The target is small ribosomal subunit protein bS6.

Target sequence: MRRYENIVIISPDCTKEEEEELLKRIQGNLEKVGAETVKIDDWGVRRLAYQIKKKDRGHYYFFLLNMDEGTISTMDRFYRTMDLVLRHMFTVVDEKDKGLEKPPEPVVFDELEGEA

Starting minibinder sequence: SAERKRLEAMVEALETQLALLEIEFGRKKPKDPEIKRKVISAIKKMRAIQKKLDEGELEGLEDEINALREEIKRVKKMIENQ

All structures and binding effects here are computed estimates that only experiments could confirm.

## Step 1: Binder positions 18 and 24

Is the effect of L18V with E24L on affinity enhancing, neutral or detrimental?

It is predicted to be detrimental, so the starting design remains the incumbent, the best so far. In the binder's first helix, V18 still meets target Y50, while L24 gives up glutamate's faint contact with target T91. The smaller valine may cover the tyrosine ring less well, but the two replacements cannot be judged separately.

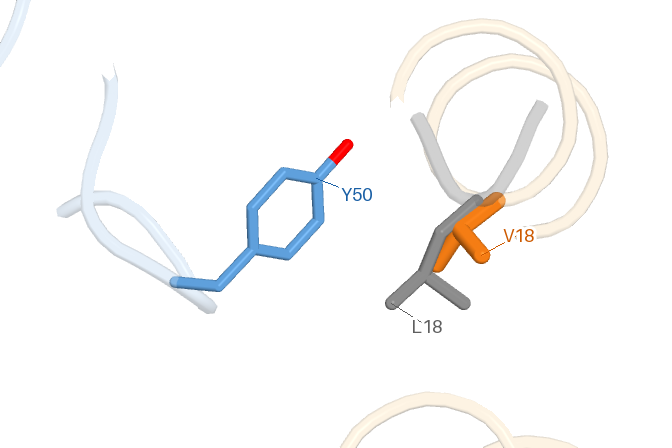
L18V is shown beside target Y50, with the old side chain gray, the new one orange and the target blue. Dashes in these pictures mark polar contacts in a single prediction; the description keeps to bonds found in a majority of the models.

## Step 2: Binder position 47

How does R47H affect the thermodynamic favourability of binding?

Predicted favourability goes down, and the incumbent stays. Histidine keeps this second-helix position's hydrogen bond to the backbone of target A49 and adds contact with target Y50. However, binder I43 parts from target L112, and binder K44 loses its salt bridge to target E115. Those losses may outweigh the local gain.

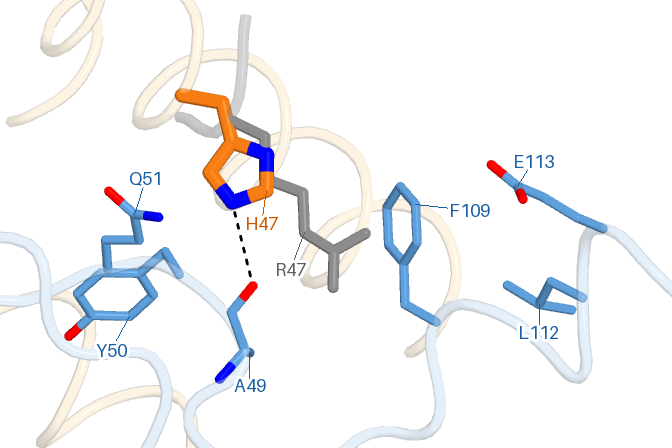
R47H appears among target residues including A49, Y50, L112 and E113.

## Step 3: Binder position 26

If we swap in G26E, does the binder hold the target any differently?

Not really; the modelled hold is about the same, and the replacement is not kept. Glutamate rests against target P104, which glycine only grazes from the first helix. Meanwhile binder I40 and I43 lose touch with target V107, possibly cancelling any benefit.

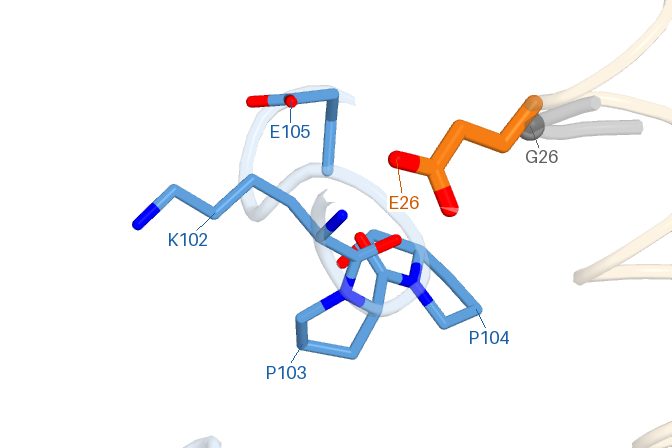
G26E is shown with target K102, P103, P104 and E105.

## Step 4: Binder positions 22 and 54

Does binding get worse or better with E22Q and D54E?

Better, the prediction says, and this variant becomes the incumbent. Binder Q22 only brushes target A49 and Y50, as glutamate does, and now also skims target V107. In the second helix, binder E54 turns a marginal contact with target K54 into a salt bridge. Glutamate's extra methylene plausibly brings the charges together, though neither replacement is tested alone and other contacts also shift.

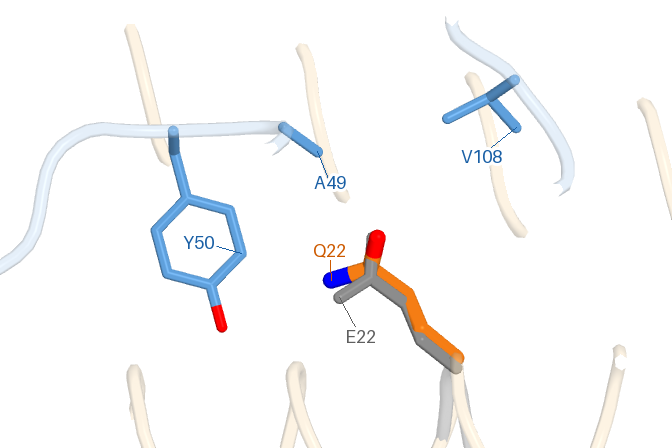
E22Q appears with target A49, Y50 and V108.

## Step 5: Binder position 15

If we introduce E15N, should we expect the binder to improve?

No, expect a steep decline in binding, which leaves the incumbent in place. Binder E15, in the first helix, lies against target Y50, makes a backbone hydrogen bond to it and forms a salt bridge with target R87. With the shorter, neutral asparagine, the binder cannot be placed reliably on the target. Losing the charge pair is a plausible cause, but there are no dependable new contacts to inspect.

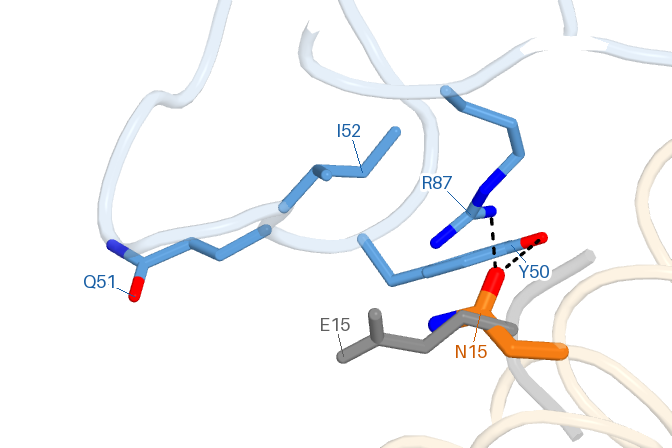
E15N is shown with target Y50, Q51, I52 and R87.

## Step 6: Binder position 16

Would you class T16Q as enhancing, neutral or detrimental for affinity?

Its computed effect is detrimental, so it is dropped. Threonine in the first helix lightly touches target R87, H88 and M89, whereas glutamine hydrogen bonds to the H88 backbone. Elsewhere, binder F25, I40 and R47 lose contacts with target V107, V108 and L112, respectively. Accommodating the longer side chain may disturb the wider fit.

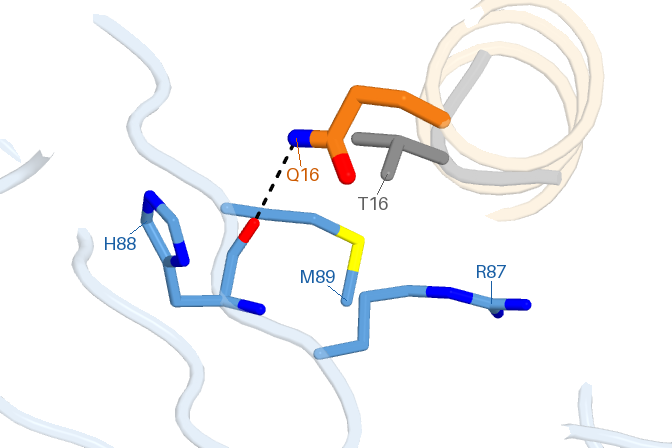
T16Q appears beside target R87, H88 and M89.

## Step 7: Binder position 36

What does K36L do to the favourability of binding?

It is predicted to be essentially unaffected, and the incumbent stands. Lysine in the second helix contacts target V107 and pairs with the charge of target E111, while leucine finds no lasting partner. That salt bridge seems to contribute little, as is common for charge pairs exposed to water.

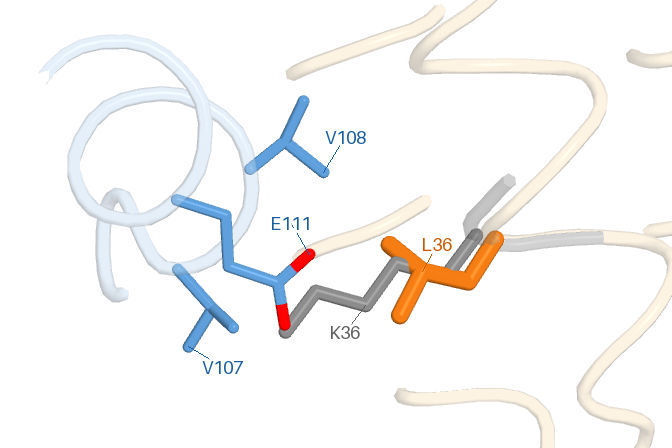
K36L is shown with target V107, V108 and E111.

## Step 8: Binder positions 27 and 46

With R27D and M46A swapped in, does the binder's hold change?

Yes, it is predicted to lose much of its hold, and neither replacement is kept. In the incumbent, first-helix R27 forms a salt bridge with target E5 and touches target L100, while second-helix M46 leans on target Y50. The variant yields no trustworthy bound arrangement. Aspartate could repel target E5, and alanine could leave the tyrosine less covered; either or both may be responsible.

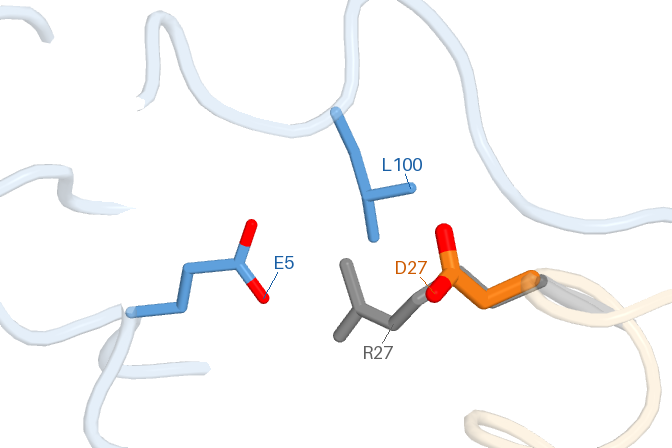
R27D is shown near target E5 and L100, with the variant laid onto the incumbent's pose.

## Step 9: Binder positions 27 and 44

Can you tell whether binding gets worse or better with R27F and K44W?

Much worse, according to the prediction, so the incumbent carries on. Binder F27 contacts target L100 and P104 but cannot replace arginine's salt bridge to target E5. In the second helix, binder W44 lies against target L112 and E115 without lysine's salt bridge to the latter. Aromatic bulk seems a poor substitute for charge at one or both positions.

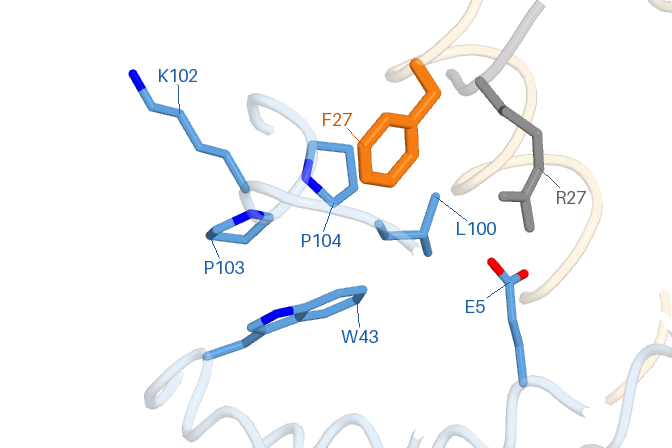
R27F appears among target residues including E5, W43, L100 and P104.

## Step 10: Binder position 24

Should we expect an improvement from E24K?

No, expect weaker binding, so the binder keeps E24. Glutamate only skims target T91, and lysine makes no consistent target contact. Binder I40 loses target V108, while binder I23 gains target M89 and binder R27 gains a salt bridge to target D97. These mixed changes do not explain the decline.

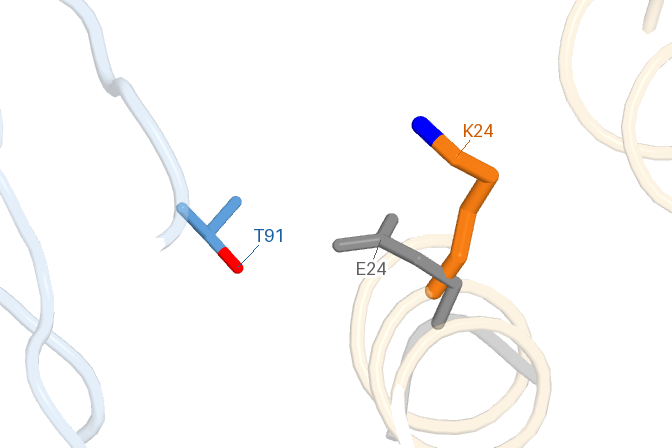
E24K is shown with target T91.

## Step 11: Binder position 16

Is T16S enhancing, neutral or detrimental for interface affinity?

It is predicted to be enhancing, and T16S joins the incumbent. Serine settles against target M89, where threonine only grazes target R87, H88 and M89, although binder I40 loses contact with target V108. Serine keeps the hydroxyl and sheds a methyl group. Together with the glutamine result, this suggests a site that prefers a small side chain.

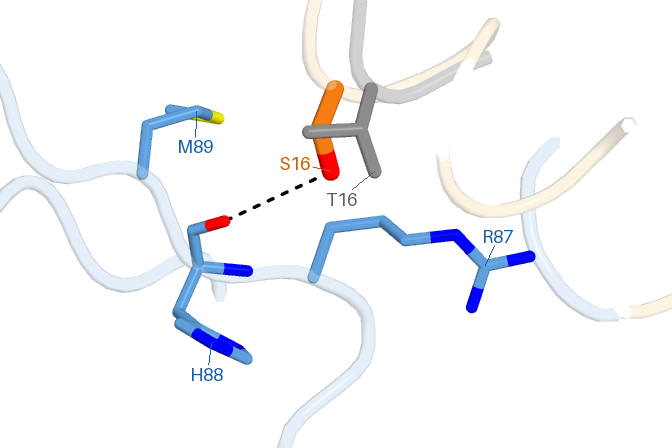
T16S appears beside target R87, H88 and M89.

## Step 12: Binder positions 19 and 44

How does the favourability of binding respond to A19I with K44R?

Computed favourability rises sharply, and both replacements enter the incumbent. In the first helix, binder I19 keeps alanine's backbone hydrogen bond to target Y50 and its contact with target M89, and also reaches target I9. Nearby, binder I23 gains target W43.

Binder R44 trades lysine's contact with target L112 and salt bridge to target E115 for a hydrogen bond to the backbone of target E111. Fuller coverage of a hydrophobic patch is an appealing explanation, but the gain belongs to the pair.

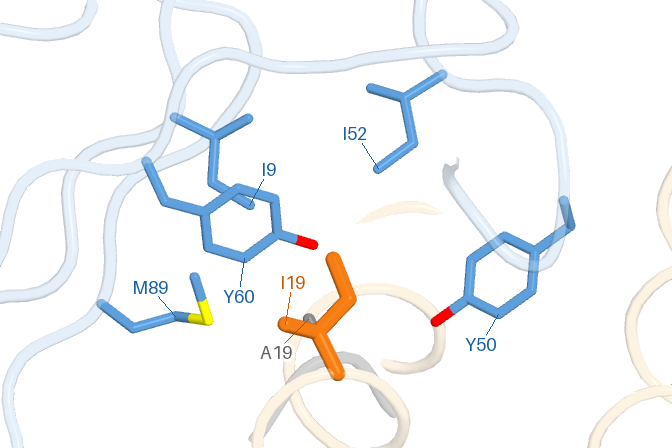
A19I is shown with target I9, Y50, I52, Y60 and M89.

## Step 13: Binder position 18

If we swap in L18F, does the binder grip the target differently?

Yes, its predicted grip is far weaker, and leucine stays. Both side chains contact target Y50, but with phenylalanine the backbone hydrogen bond from binder I19 to that tyrosine disappears. Binder Q22 and K36 also lose target V107 and V108. Given the earlier valine variant, leucine's size and shape may suit this spot particularly well.

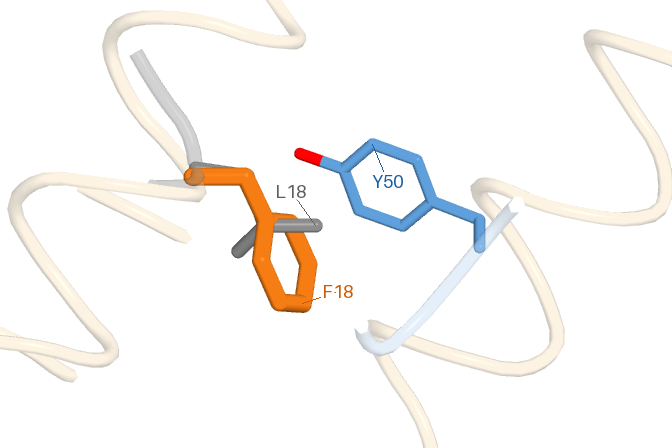
L18F appears next to target Y50.

## Step 14: Binder position 40

Is binding likely to be worse or better with I40N?

Most likely neither, as modelled, so the incumbent is unchanged. Isoleucine in the second helix rests against target E111 and L112, whereas asparagine meets target F109. Binder R44 also loses its hydrogen bond to target E111. Tolerance of a polar replacement suggests that this region allows alternative contacts.

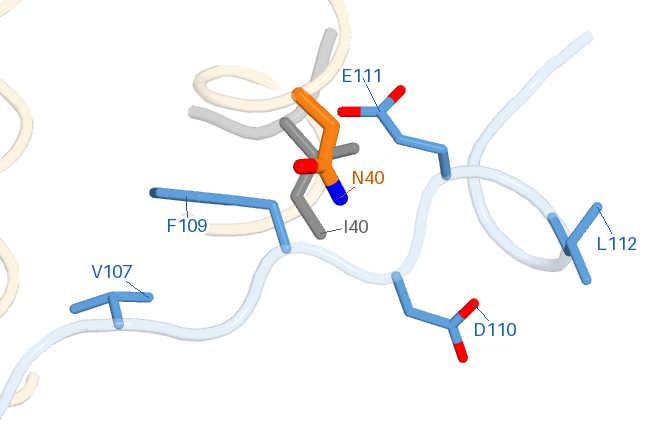
I40N is shown with target V107, F109, D110, E111 and L112.

## Step 15: Binder positions 16 and 50

If we introduce S16D and Q50L, should the binder improve?

No, a decline in binding is expected, and both are set aside. Binder D16 retains contact with target M89 and adds a salt bridge to target R87. In the second helix, binder L50 still touches target Y50 but lacks glutamine's hydrogen bond to the backbone of target Q51. Binder I19 also loses its hydrogen bond to target Y50, and binder E54 its salt bridge to target K54. These losses may outweigh the new charge pair, whichever replacement causes them.

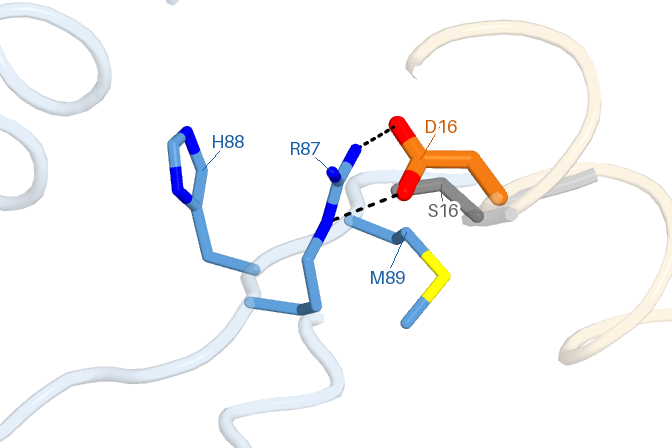
S16D appears with target R87, H88 and M89.

## Step 16: Binder position 50

How would you classify Q50F for affinity: enhancing, neutral or detrimental?

The prediction is strongly detrimental, so glutamine remains. Phenylalanine makes no stable target contact, giving up both the packing against target Y50 and the hydrogen bond to target Q51. Binder I19 again loses its bond to target Y50. Neither leucine nor phenylalanine has a polar side chain, which suggests that glutamine's amide matters here.

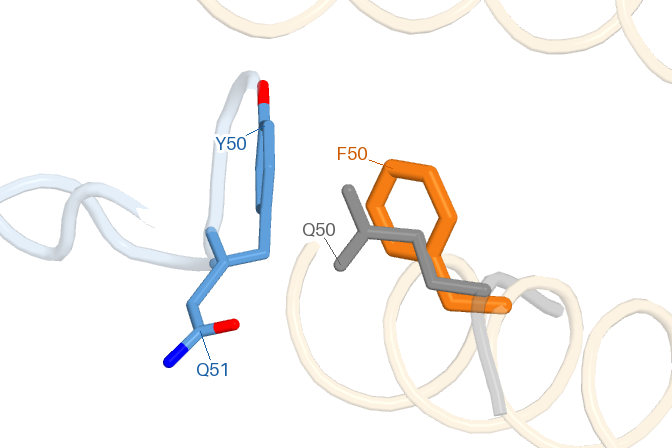
Binder Q50F is shown beside target Y50 and Q51.

## Step 17: Binder position 15

How is the thermodynamic favourability of binding affected by E15A?

It is predicted to fall steeply, and the incumbent is retained. Alanine preserves the contact and backbone hydrogen bond with target Y50 but loses the salt bridge to target R87. Binder E12 switches from target R80 to R87, apparently without making up the loss. Since asparagine also fares badly, glutamate's charge and reach probably matter.

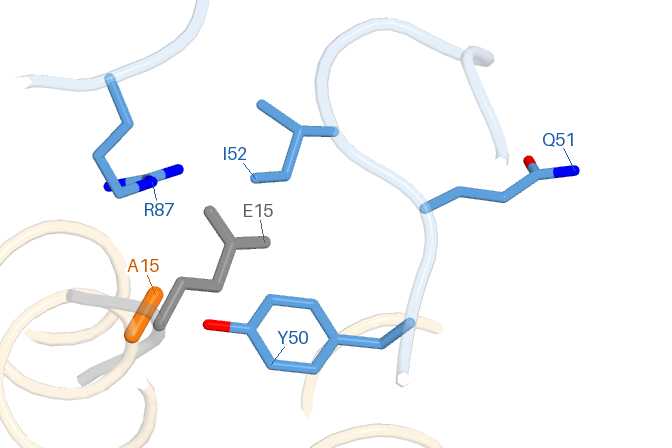
E15A appears with target Y50, Q51, I52 and R87.

## Step 18: Binder positions 36 and 46

Does swapping in K36L and M46L change how the binder holds on?

Not really; the computed hold is much as before, and neither is adopted. Binder L36 exchanges lysine's contact with target V108 for a glancing one with target V107, echoing the earlier tolerance at this position. Binder L46 sits against target Y50 as methionine does, so another hydrophobic side chain of similar size seems acceptable.

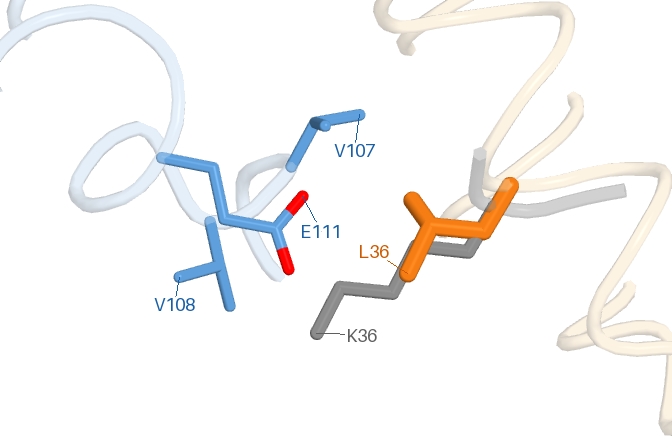
K36L is drawn with target V107, V108 and E111.

## What this target wants from a binder

The best design overall carries T16S, A19I, E22Q, K44R and D54E, and is predicted to bind far better than the starting design.

Final sequence: SAERKRLEAMVEALESQLILLQIEFGRKKPKDPEIKRKVISAIRKMRAIQKKLEEGELEGLEDEINALREEIKRVKKMIENQ

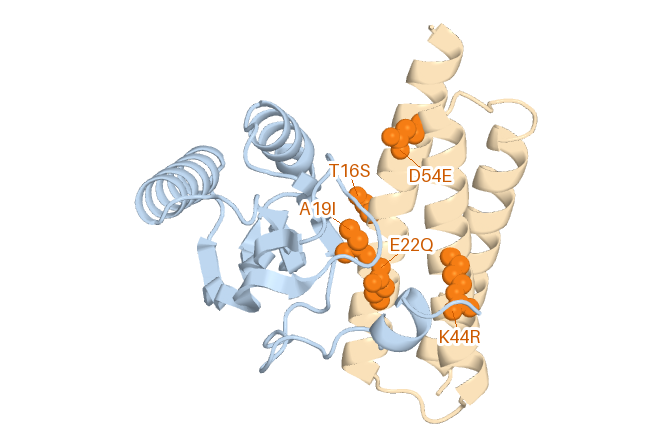
The whole final complex shows the target in pale blue and the binder in pale orange, with side chains that differ from the start as orange spheres.

The predictions favor a binder that surrounds target Y50, with leucine at binder position 18, methionine or leucine at 46, and backbone hydrogen bonds from 15 and 19. Binder R47 and Q50 add hydrogen bonds to the neighbouring target backbone. Hydrophobic binder I19, L20 and I23 cover the strand residues I7, I9, W43 and M89 of the target, alongside a small serine at binder position 16.

Around this core, the predictions favor complementary charges, most clearly binder E15 facing target R87. Binder R27 facing target E5 and D97, and binder E54 facing target K54, fit the same pattern, though their support, like that for binder I19, Q22 and R44, comes from paired replacements. Binder positions 36 and 40 appear more forgiving.

On the binder, the predictions argue against removing the charge at 15, lengthening 16 to glutamine, placing phenylalanine at 18 or 50, putting lysine at 24 or histidine at 47, and probably giving up arginine at 27. A new contact is most promising when the existing ones around target Y50 survive.